Engineer: The target is 3-deoxy-D-manno-octulosonate 8-phosphate phosphatase KdsC, from Gammaproteobacteria: MQNRIEKAKKIKLLILDVDGVLTDAKLYFDEQGKEYKAFNVRDGLGIKLLQKAGIEVAVISGRASKPVELRMEMLGIKLVYLGQLDKGEAFKDIIAKVGCTADQAAHVGDDLIDLPVLIQVGLAIAVQDASEFILPYVDWQTHLTGGHGAVREVCDFILQAQGKMDGLVESFKKI

The starting nanobody, numbered sequentially along its chain, is: QVQLVESGGGLVQPGRSLRLSCAASGYDISDNVVAWYRQAPGKQRELVASITSSGRTKYADSVKGRFTISRDNGKNTVYLQMNSLKPEDTAVYYCNVPRYNYWGQGTQVTVSS

In silico complex, binder last:
């Protein structure tokens, strides 16, 4: 609890998995094998608020996907690593480009492929419906599930821990 | 400096009970999974029990129903209550925080007539 708040105060970079984190754990296909993805708009606002607060957002996914590319462009996320079977290498590249330490990074994951990043970051997070086998290696499991607000929950927590949420709320109240 | 210190081990007769403690210092473990492992001579170390920050527990089949893991976050301590002890429970018991690969030094439990 207090430990989690202290870690969140240090965060300059949030790294997100896509499937099972920004989306639910389901695959959607039509009869021709065309894949669809559904993203949560509340997660989108949370990401934009982090960026406004000066916190970099990055994505690492084991899958290559055009819907993901389009969504990241809409959100202004420039550090996008798709088709990454070894997420640990992507993590090191992201840290170098942002110029922060691993202790200043947070990661939200849902499954075993996320472990190489989860074990290195200062704040390791699993979504509510994550694989039970990653839970020993995280600092926090969200209340909400992947694709259903888990990322927004993380964004709000970081902004609150850094004392930045009140200022954001006030900025939206202005007429 | 982070330390995990196990205590409460000893020599007991079969069917008796022991309570192990794992006291953490230098780090607040309340947000992390804590696990108990054991290692008998000549065997690989095995998971005995684990507890999440929310209090959800898991047990090895060999101890289920006899052992209970619990935590007291106010004391930064995790416990293993070991009831109905058997000779095959004889081992060094280790406390572990998998998130950071923290390990204690171990405490010996010997169950013998």
């Amino acid at each position: 609890m207090q430990n989690r708040i202290e870690k969140a105060k240090k965060i300059k970079l949030l790294i997100l998995d896509v499937d099972g984190v920004l989306t639910d754990a389901k695959l959607y296909f039509d009869e021709q094998g065309k894949e669809y993805k559904a993203f949560n708009v509340r997660d989108g606002l949370g990401i934009k608020l982090l960026q406004k607060a000066g916190i970099e957002v990055a994505v690492i996914s084991g899958r290559a996907s055009k819907p993901v590319e389009l969504r990241m462009e809409m959100l202004g996320i420039k550090l996008v690593y798709l088709g990454q079977l070894d997420k640990g290498e992507a993590f090191k590249d992201i840290i170098a480009k942002v110029g922060c330490t691993a202790d200043q990074a947070a990661h939200v994951g849902d499954d075993l492929i996320d472990l190489p990043v989860l074990i290195q970051v200062g704040l390791a997070i699993a979504v509510q419906d994550a694989s039970e086998f990653i839970l020993p290696y995280v600092d926090w499991q969200t209340h909400l599930t992947g694709g259903h607000g888990a990322v927004r929950e993380v964004c709000d927590f970081i902004l609150q821990a850094q004392g930045k949420m009140d200022g954001l709320v006030e900025s939206f109240k202005k007429i | 400096q982070v330390q995990l210190v196990e205590s409460g081990g000893g020599l007991v007769q079969p069917g008796r009970s022991l309570r192990l403690s794992c006291a953490a210092s230098g780090y607040d473990i309340s947000d992390n999974v804590v696990a108990w492992y054991r290692q008998a001579p000549g065997k690989q170390r095995e998971l005995v029990a684990s507890i999440t920050s929310s209090g959800r527990t898991k047990y090895a089949d060999s101890v289920k129903g006899r052992f209970t893991i619990s935590r007291d976050n106010g004391k930064n301590t995790v416990y293993l209550q070991m009831n109905s002890l058997k000779p095959e429970d004889t081992a060094v018991y280790y406390c572990n925080v998998p998130r950071y690969n923290y390990w204690g030094q171990g405490t010996q439990v010997t169950v013998s007539s």

Analyst: Every structure and effect here comes from a computed prediction of the interface, not from measurement.

Engineer: What does Tyr27→His + Asp31→Glu do in the binder's CDR1 loop?

Analyst: Predicted affinity falls. Binder Tyr27 hydrogen-bonds to target Lys7, while the shorter histidine finds no stable partner. Glu31 keeps aspartate's salt bridge to target Arg4 and adds a bond to the Gln2 backbone, but binder Asn32 loses its bond to target Asp139. The losses may outweigh the gain.

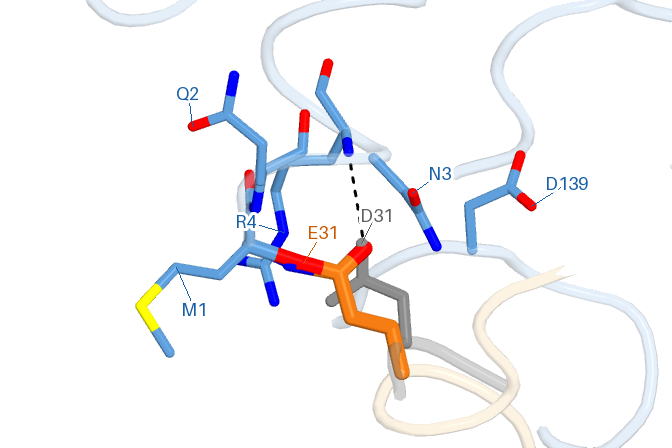
Asp31→Glu near target Met1, Gln2 and Arg4, with the old side chain gray, the new one orange and target residues blue. Dashes in these pictures mark polar contacts in a single prediction; some don't hold up in repeat predictions, and the text doesn't count them.

Engineer: What about Asp31→Ala + Arg99→Ser, in CDR1 and CDR3?

Analyst: Predicted affinity falls sharply, and the mutant has no reliable placement. Binder Arg99 normally forms a salt bridge with target Asp139, bonds to the backbone of Leu118, Val121 and Pro136, and lies against Tyr137 and Val138. Serine lacks that reach and charge, and alanine cannot pair with target Arg4, so either swap could be costly.

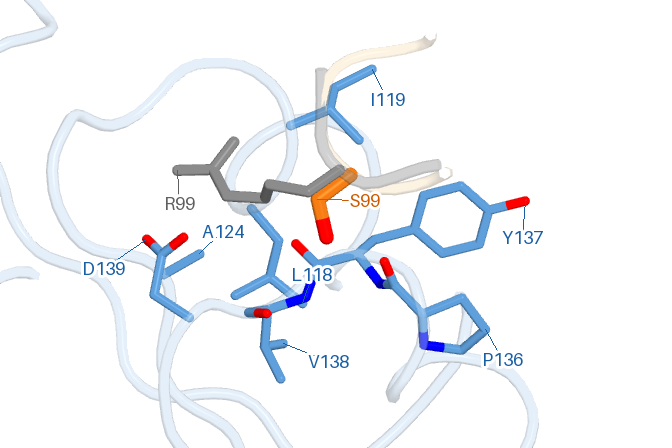
Arg99→Ser laid onto the earlier pose, near target Leu118, Pro136, Tyr137 and Asp139.

Engineer: How does Tyr27→Phe + Arg99→Tyr fare?

Analyst: Its predicted affinity falls. The nanobody docks differently, with Phe27 grazing target Leu85 and the Tyr99 backbone bonding to target Arg63. Phenylalanine lacks the hydroxyl of Tyr27, and tyrosine cannot replace arginine's salt bridge, which may explain the move.

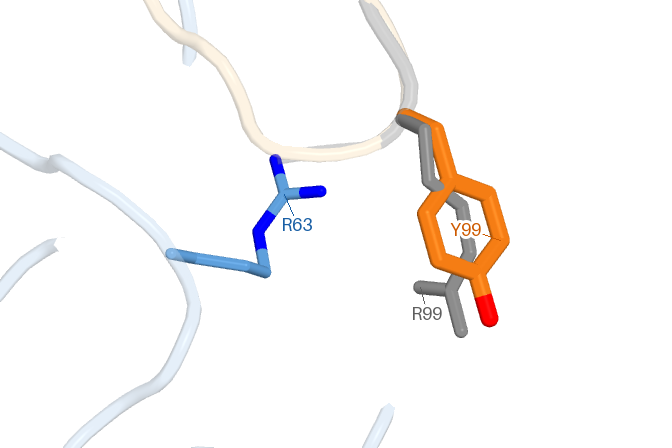
Arg99→Tyr near target Arg63, with the old binder laid onto the new pose.

Engineer: And Asp28→Asn + Asn32→Phe, both in CDR1?

Analyst: There is a large fall in predicted affinity. Binder Asp28 contacts target Asn3, and binder Asn32 bonds to target Asp139, but the mutant's arrangement is too uncertain for comparison. The ring may be too bulky at position 32, or the lost charge at 28 may matter.

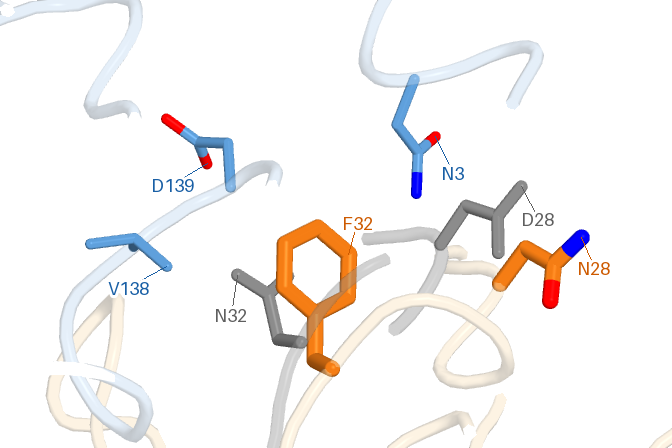
Asp28→Asn + Asn32→Phe beside target Asn3, Val138 and Asp139.

Engineer: What comes of Ser30→Gly in CDR1 + Pro98→Val in CDR3?

Analyst: Predicted affinity falls. Valine rests on target Pro136 and Tyr137 as proline does, while glycine gives up a faint touch on target Met1. Binder Asp31 and Asn32 also lose hydrogen bonds to target Arg4 and Asp139, respectively. Both swaps allow more backbone movement, so looser loops are a plausible cause.

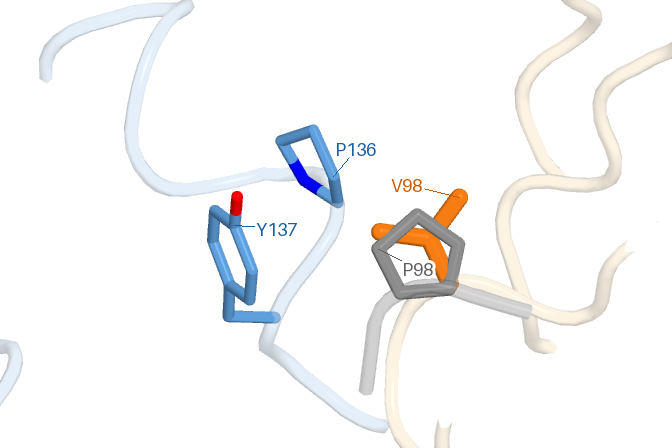
Pro98→Val beside target Pro136 and Tyr137.

Engineer: What happens with Asp31→Glu + Asn32→Leu?

Analyst: Predicted affinity rises, making this the best design so far. Glu31 keeps the salt bridge to target Arg4 and also lies against it. Leu32 trades a hydrogen bond for packing against target Asp139. Binder Val33 gains contact with target Leu135, while binder Tyr27 loses its bond to target Lys7 and meets Asn3. The side chains may fit more snugly, though neither swap is tested alone.

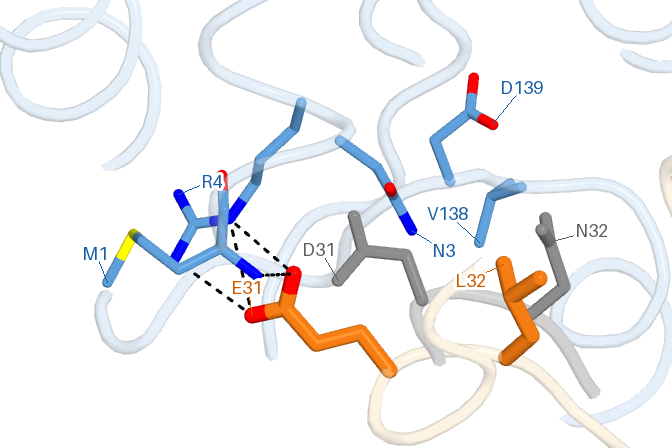
Asp31→Glu + Asn32→Leu near target Met1, Arg4 and Asp139.

Engineer: With those carried forward, what about Arg56→Pro in CDR2 + Tyr100→Asp in CDR3?

Analyst: Predicted affinity falls steeply, with no dependable docking. Proline cannot form binder Arg56's salt bridge to target Glu132. Binder Tyr100 hydrogen-bonds to target Lys7 and Asp139, and aspartate would replace its ring with a negative charge that Asp139 probably repels.

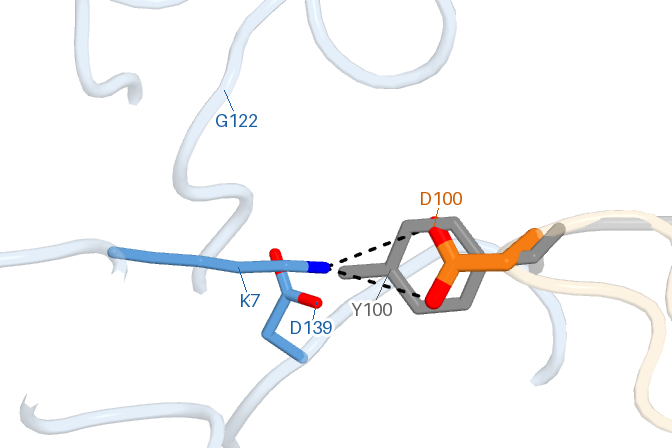
Tyr100→Asp near target Lys7, Gly122 and Asp139.

Engineer: How about Tyr27→His + Val33→Leu, within CDR1?

Analyst: For this mutant, predicted affinity falls. His27 keeps tyrosine's contact with target Asn3 and adds a hydrogen bond, while Leu33 covers target Leu135 and Pro136 as valine does. These contacts do not explain the fall.

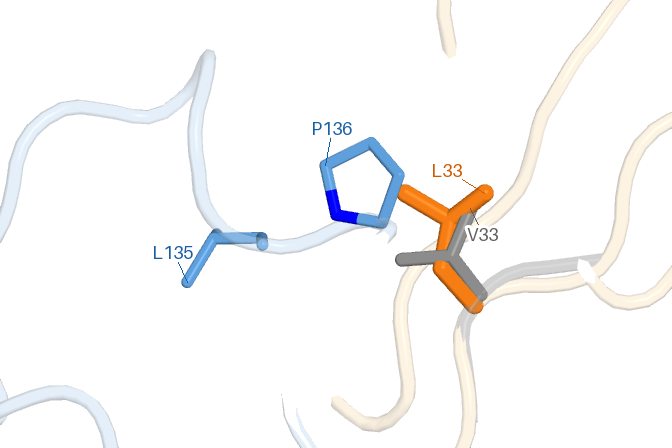
Val33→Leu beside target Leu135 and Pro136.

Engineer: What does Leu32→Lys + Pro98→Arg give?

Analyst: A large fall in predicted affinity, and no trustworthy binding arrangement. Binder Leu32 sits against target Asp139, and binder Pro98 against target Pro136 and Tyr137. Lysine might seem a natural partner for Asp139, but long, charged side chains may fit poorly at these packing positions.

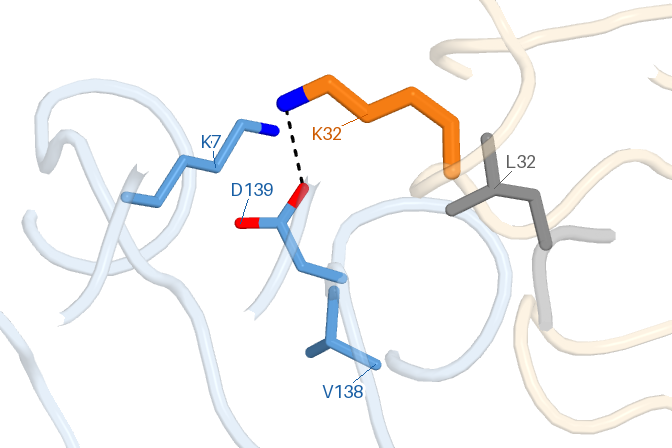
Leu32→Lys near target Lys7, Val138 and Asp139.

Engineer: And Val33→Leu + Arg99→Tyr?

Analyst: Predicted affinity falls a long way. The nanobody shifts, so Leu33 has no lasting contact where valine meets target Leu135 and Pro136. Arginine's network again gives way to a bond from the Tyr99 backbone to target Arg63. The recurrence suggests that Arg99 helps set the docking position.

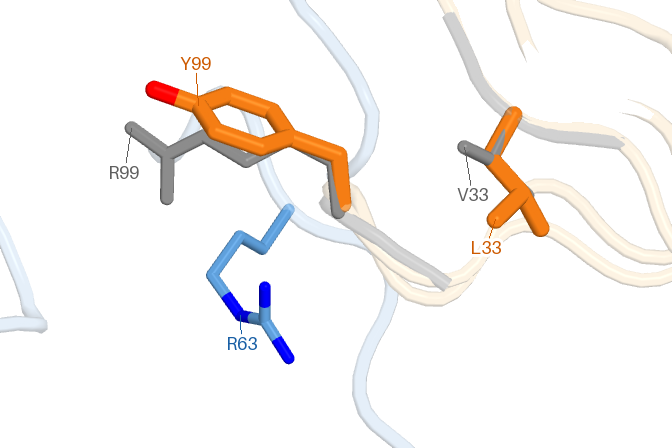
Val33→Leu + Arg99→Tyr with target Arg63, the old binder laid onto the new pose.

Engineer: What is the effect of Leu32→Ile + Val33→Thr?

Analyst: Predicted affinity falls. Ile32 only skims target Val138 and Asp139, and binder Glu31 stops packing against target Arg4. Thr33 stays on target Pro136 and bonds to the backbone of Leu135, which binder Thr52 now touches. Isoleucine branches nearer the backbone than leucine and may fit less well, while the new polar bond may not repay the lost packing.

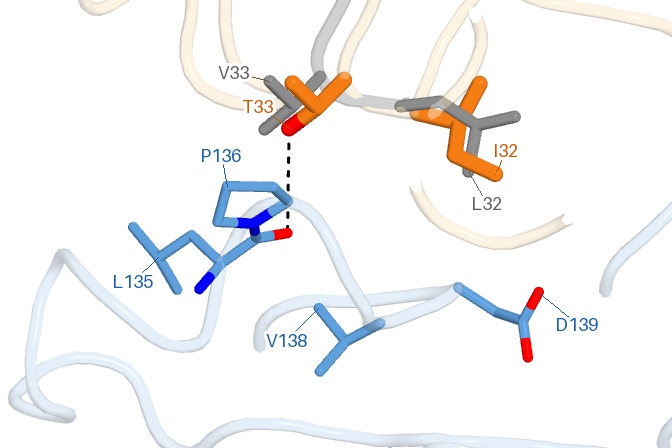
Leu32→Ile + Val33→Thr near target Leu135, Pro136, Val138 and Asp139.

Engineer: How does Val33→Phe + Arg56→Lys fare?

Analyst: Its predicted affinity rises, and both swaps join the best design so far. Phe33 meets the same target residues as valine, Leu135 and Pro136, while Lys56 loses arginine's salt bridge to target Glu132. The broad ring plausibly covers this nonpolar patch better, although the paired swaps leave the credit uncertain.

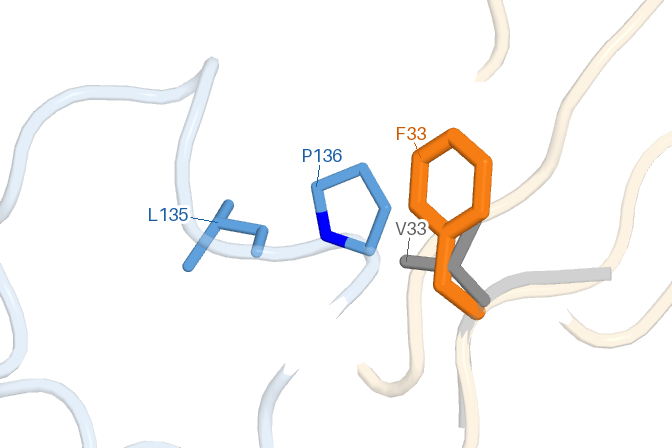
Val33→Phe beside target Leu135 and Pro136.

Engineer: From there, what about Glu31→Ile + Tyr100→Arg?

Analyst: Predicted affinity falls heavily. Ile31 still touches target Arg4 but loses the salt bridge and the bond to the Met1 backbone. Arg100 gives up tyrosine's bonds to target Lys7 and Asp139 and brings a positive charge close to that lysine. Although binder Tyr27 regains its bond to target Lys7, both swaps appear to worsen the charge match.

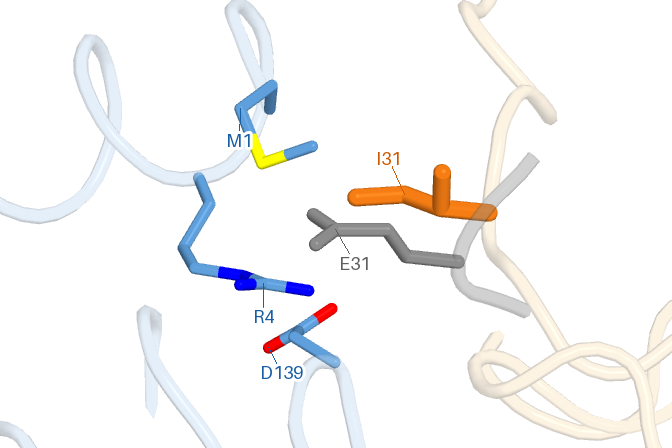
Glu31→Ile near target Met1, Arg4 and Asp139.

Engineer: What happens with Tyr27→His in CDR1 + Ser53→Gly in CDR2?

Analyst: Predicted affinity rises, so this becomes the best design so far. Where tyrosine leans on target Asn3 and Lys7, His27 touches and hydrogen-bonds to Asn3. Binder Asp28 rearranges to bond with the backbone of target Gln2 and Asn3, while binder Glu31 and Tyr100 lose bonds to target Met1 and Lys7. Neither residue at 53 holds a contact. Since His27 also appears in mutants that fare worse, the gain may depend on its surroundings or on an indirect effect of glycine.

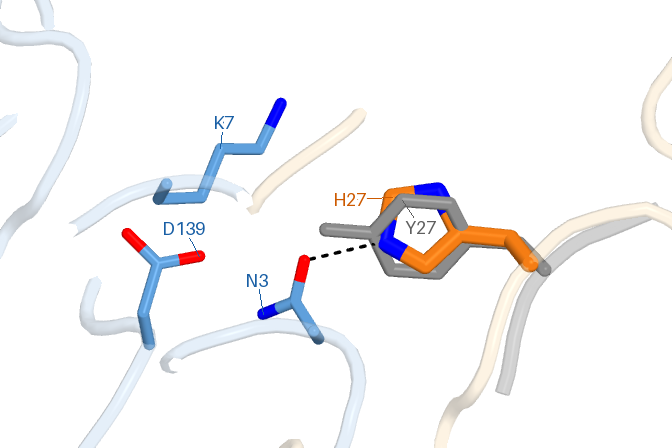
Tyr27→His near target Asn3, Lys7 and Asp139.

Engineer: On that design, what does Phe33→Asp + Pro98→Val do?

Analyst: It brings a steep fall in predicted affinity, with no convincing placement. Binder Phe33 and Pro98 together cover target Leu135, Pro136 and Tyr137. Burying aspartate's charge on that largely nonpolar surface is probably costly, and valine may loosen CDR3.

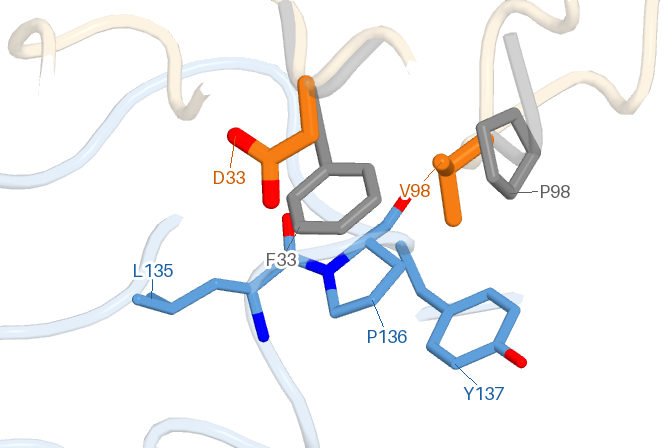
Phe33→Asp + Pro98→Val laid onto the earlier pose, beside target Leu135, Pro136 and Tyr137.

Engineer: And Phe33→Val + Arg99→Thr?

Analyst: Predicted affinity falls greatly, and the docking is unresolved. Valine offers target Leu135 and Pro136 less surface, but earlier designs dock with it. That casts more suspicion on threonine, which is uncharged and probably too short to link target Leu118, Val121 and Asp139 as arginine does.

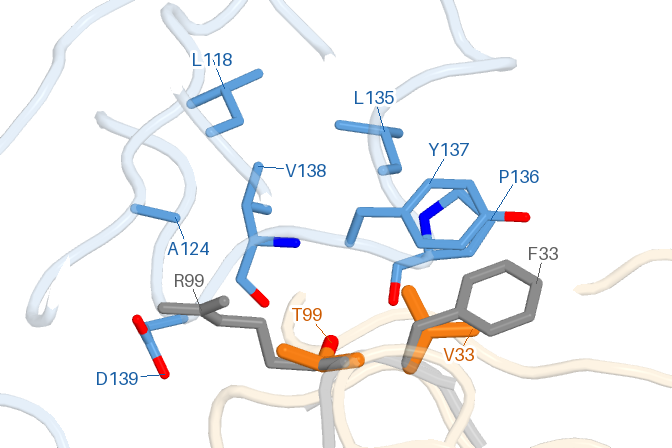
Phe33→Val + Arg99→Thr laid onto the earlier pose, near target Leu118, Leu135, Pro136 and Asp139.

Engineer: What comes of Leu32→Ser + Arg99→Tyr?

Analyst: Predicted affinity falls sharply, and no clear arrangement emerges. Both original binder residues contact target Asp139. Small, polar serine offers less packing and tyrosine offers no positive charge, so the pair likely weakens the hold of both loops on that spot.

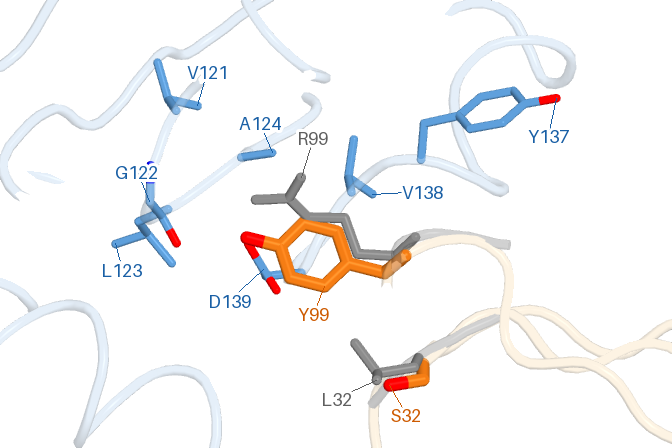
Leu32→Ser + Arg99→Tyr laid onto the earlier pose, near target Val121, Tyr137, Val138 and Asp139.

Engineer: How about Glu31→Asp + Phe33→Val?

Analyst: With these starting residues restored, predicted affinity falls. Asp31 keeps the salt bridge to target Arg4 and exchanges packing on Met1 for a bond to its backbone. Val33 still meets target Leu135 and Pro136, and binder Lys58 gains packing against target Glu132. The partners hardly change, so the smaller side chains may simply bury less surface.

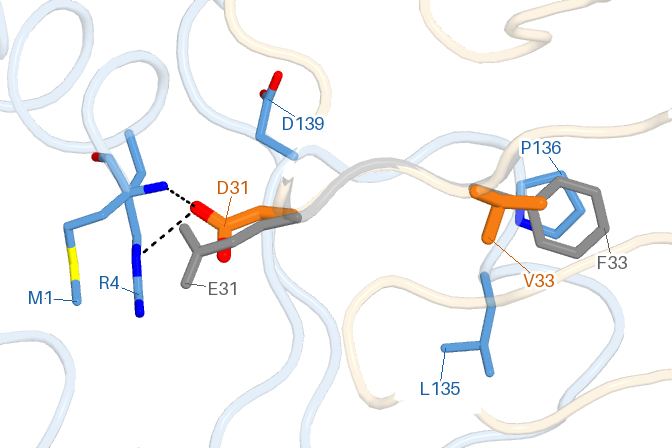
Glu31→Asp + Phe33→Val near target Met1, Arg4, Leu135 and Pro136.

Engineer: Which design is best overall?

Analyst: The one carrying Tyr27→His + Asp31→Glu + Asn32→Leu + Val33→Phe + Ser53→Gly + Arg56→Lys. Its predicted affinity is far above the start's, and its interface is modelled with confidence: QVQLVESGGGLVQPGRSLRLSCAASGHDISELFVAWYRQAPGKQRELVASITGSGKTKYADSVKGRFTISRDNGKNTVYLQMNSLKPEDTAVYYCNVPRYNYWGQGTQVTVSS

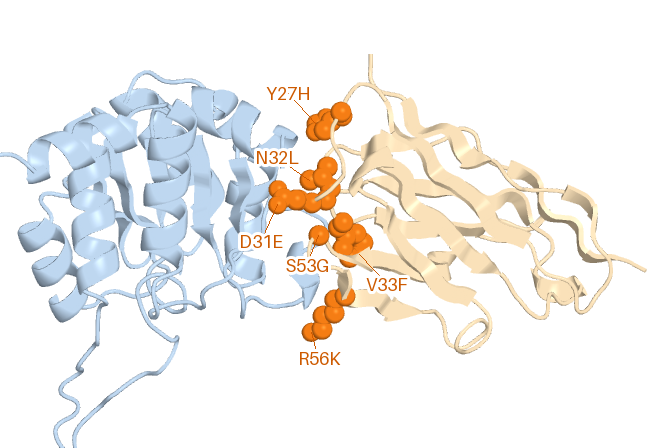
The whole final complex, with the target pale blue, the binder pale orange and side chains that differ from the start as orange spheres.

Engineer: What does this target want from a binder?

Analyst: The predictions favor arginine at binder position 99, pairing with target Asp139 and bonding to the nearby backbone. Beside it, they favor Pro98 against target Pro136 and Tyr137, and Tyr100 between target Lys7 and Asp139. In CDR1 they prefer an acid at 31 for target Arg4, leucine at 32 against target Asp139, and a nonpolar ring at 33 over target Leu135 and Pro136. Binder His27, Asp28 and Ser30 supply hydrogen bonds to the target's N-terminus, and binder Lys58 pairs with target Glu132.

Because the swaps come in pairs, each preference is an inference. The predictions disfavor mutants that replace Arg99 or Pro98, remove the acid at 31, or put a charge at 32, 33 or 100.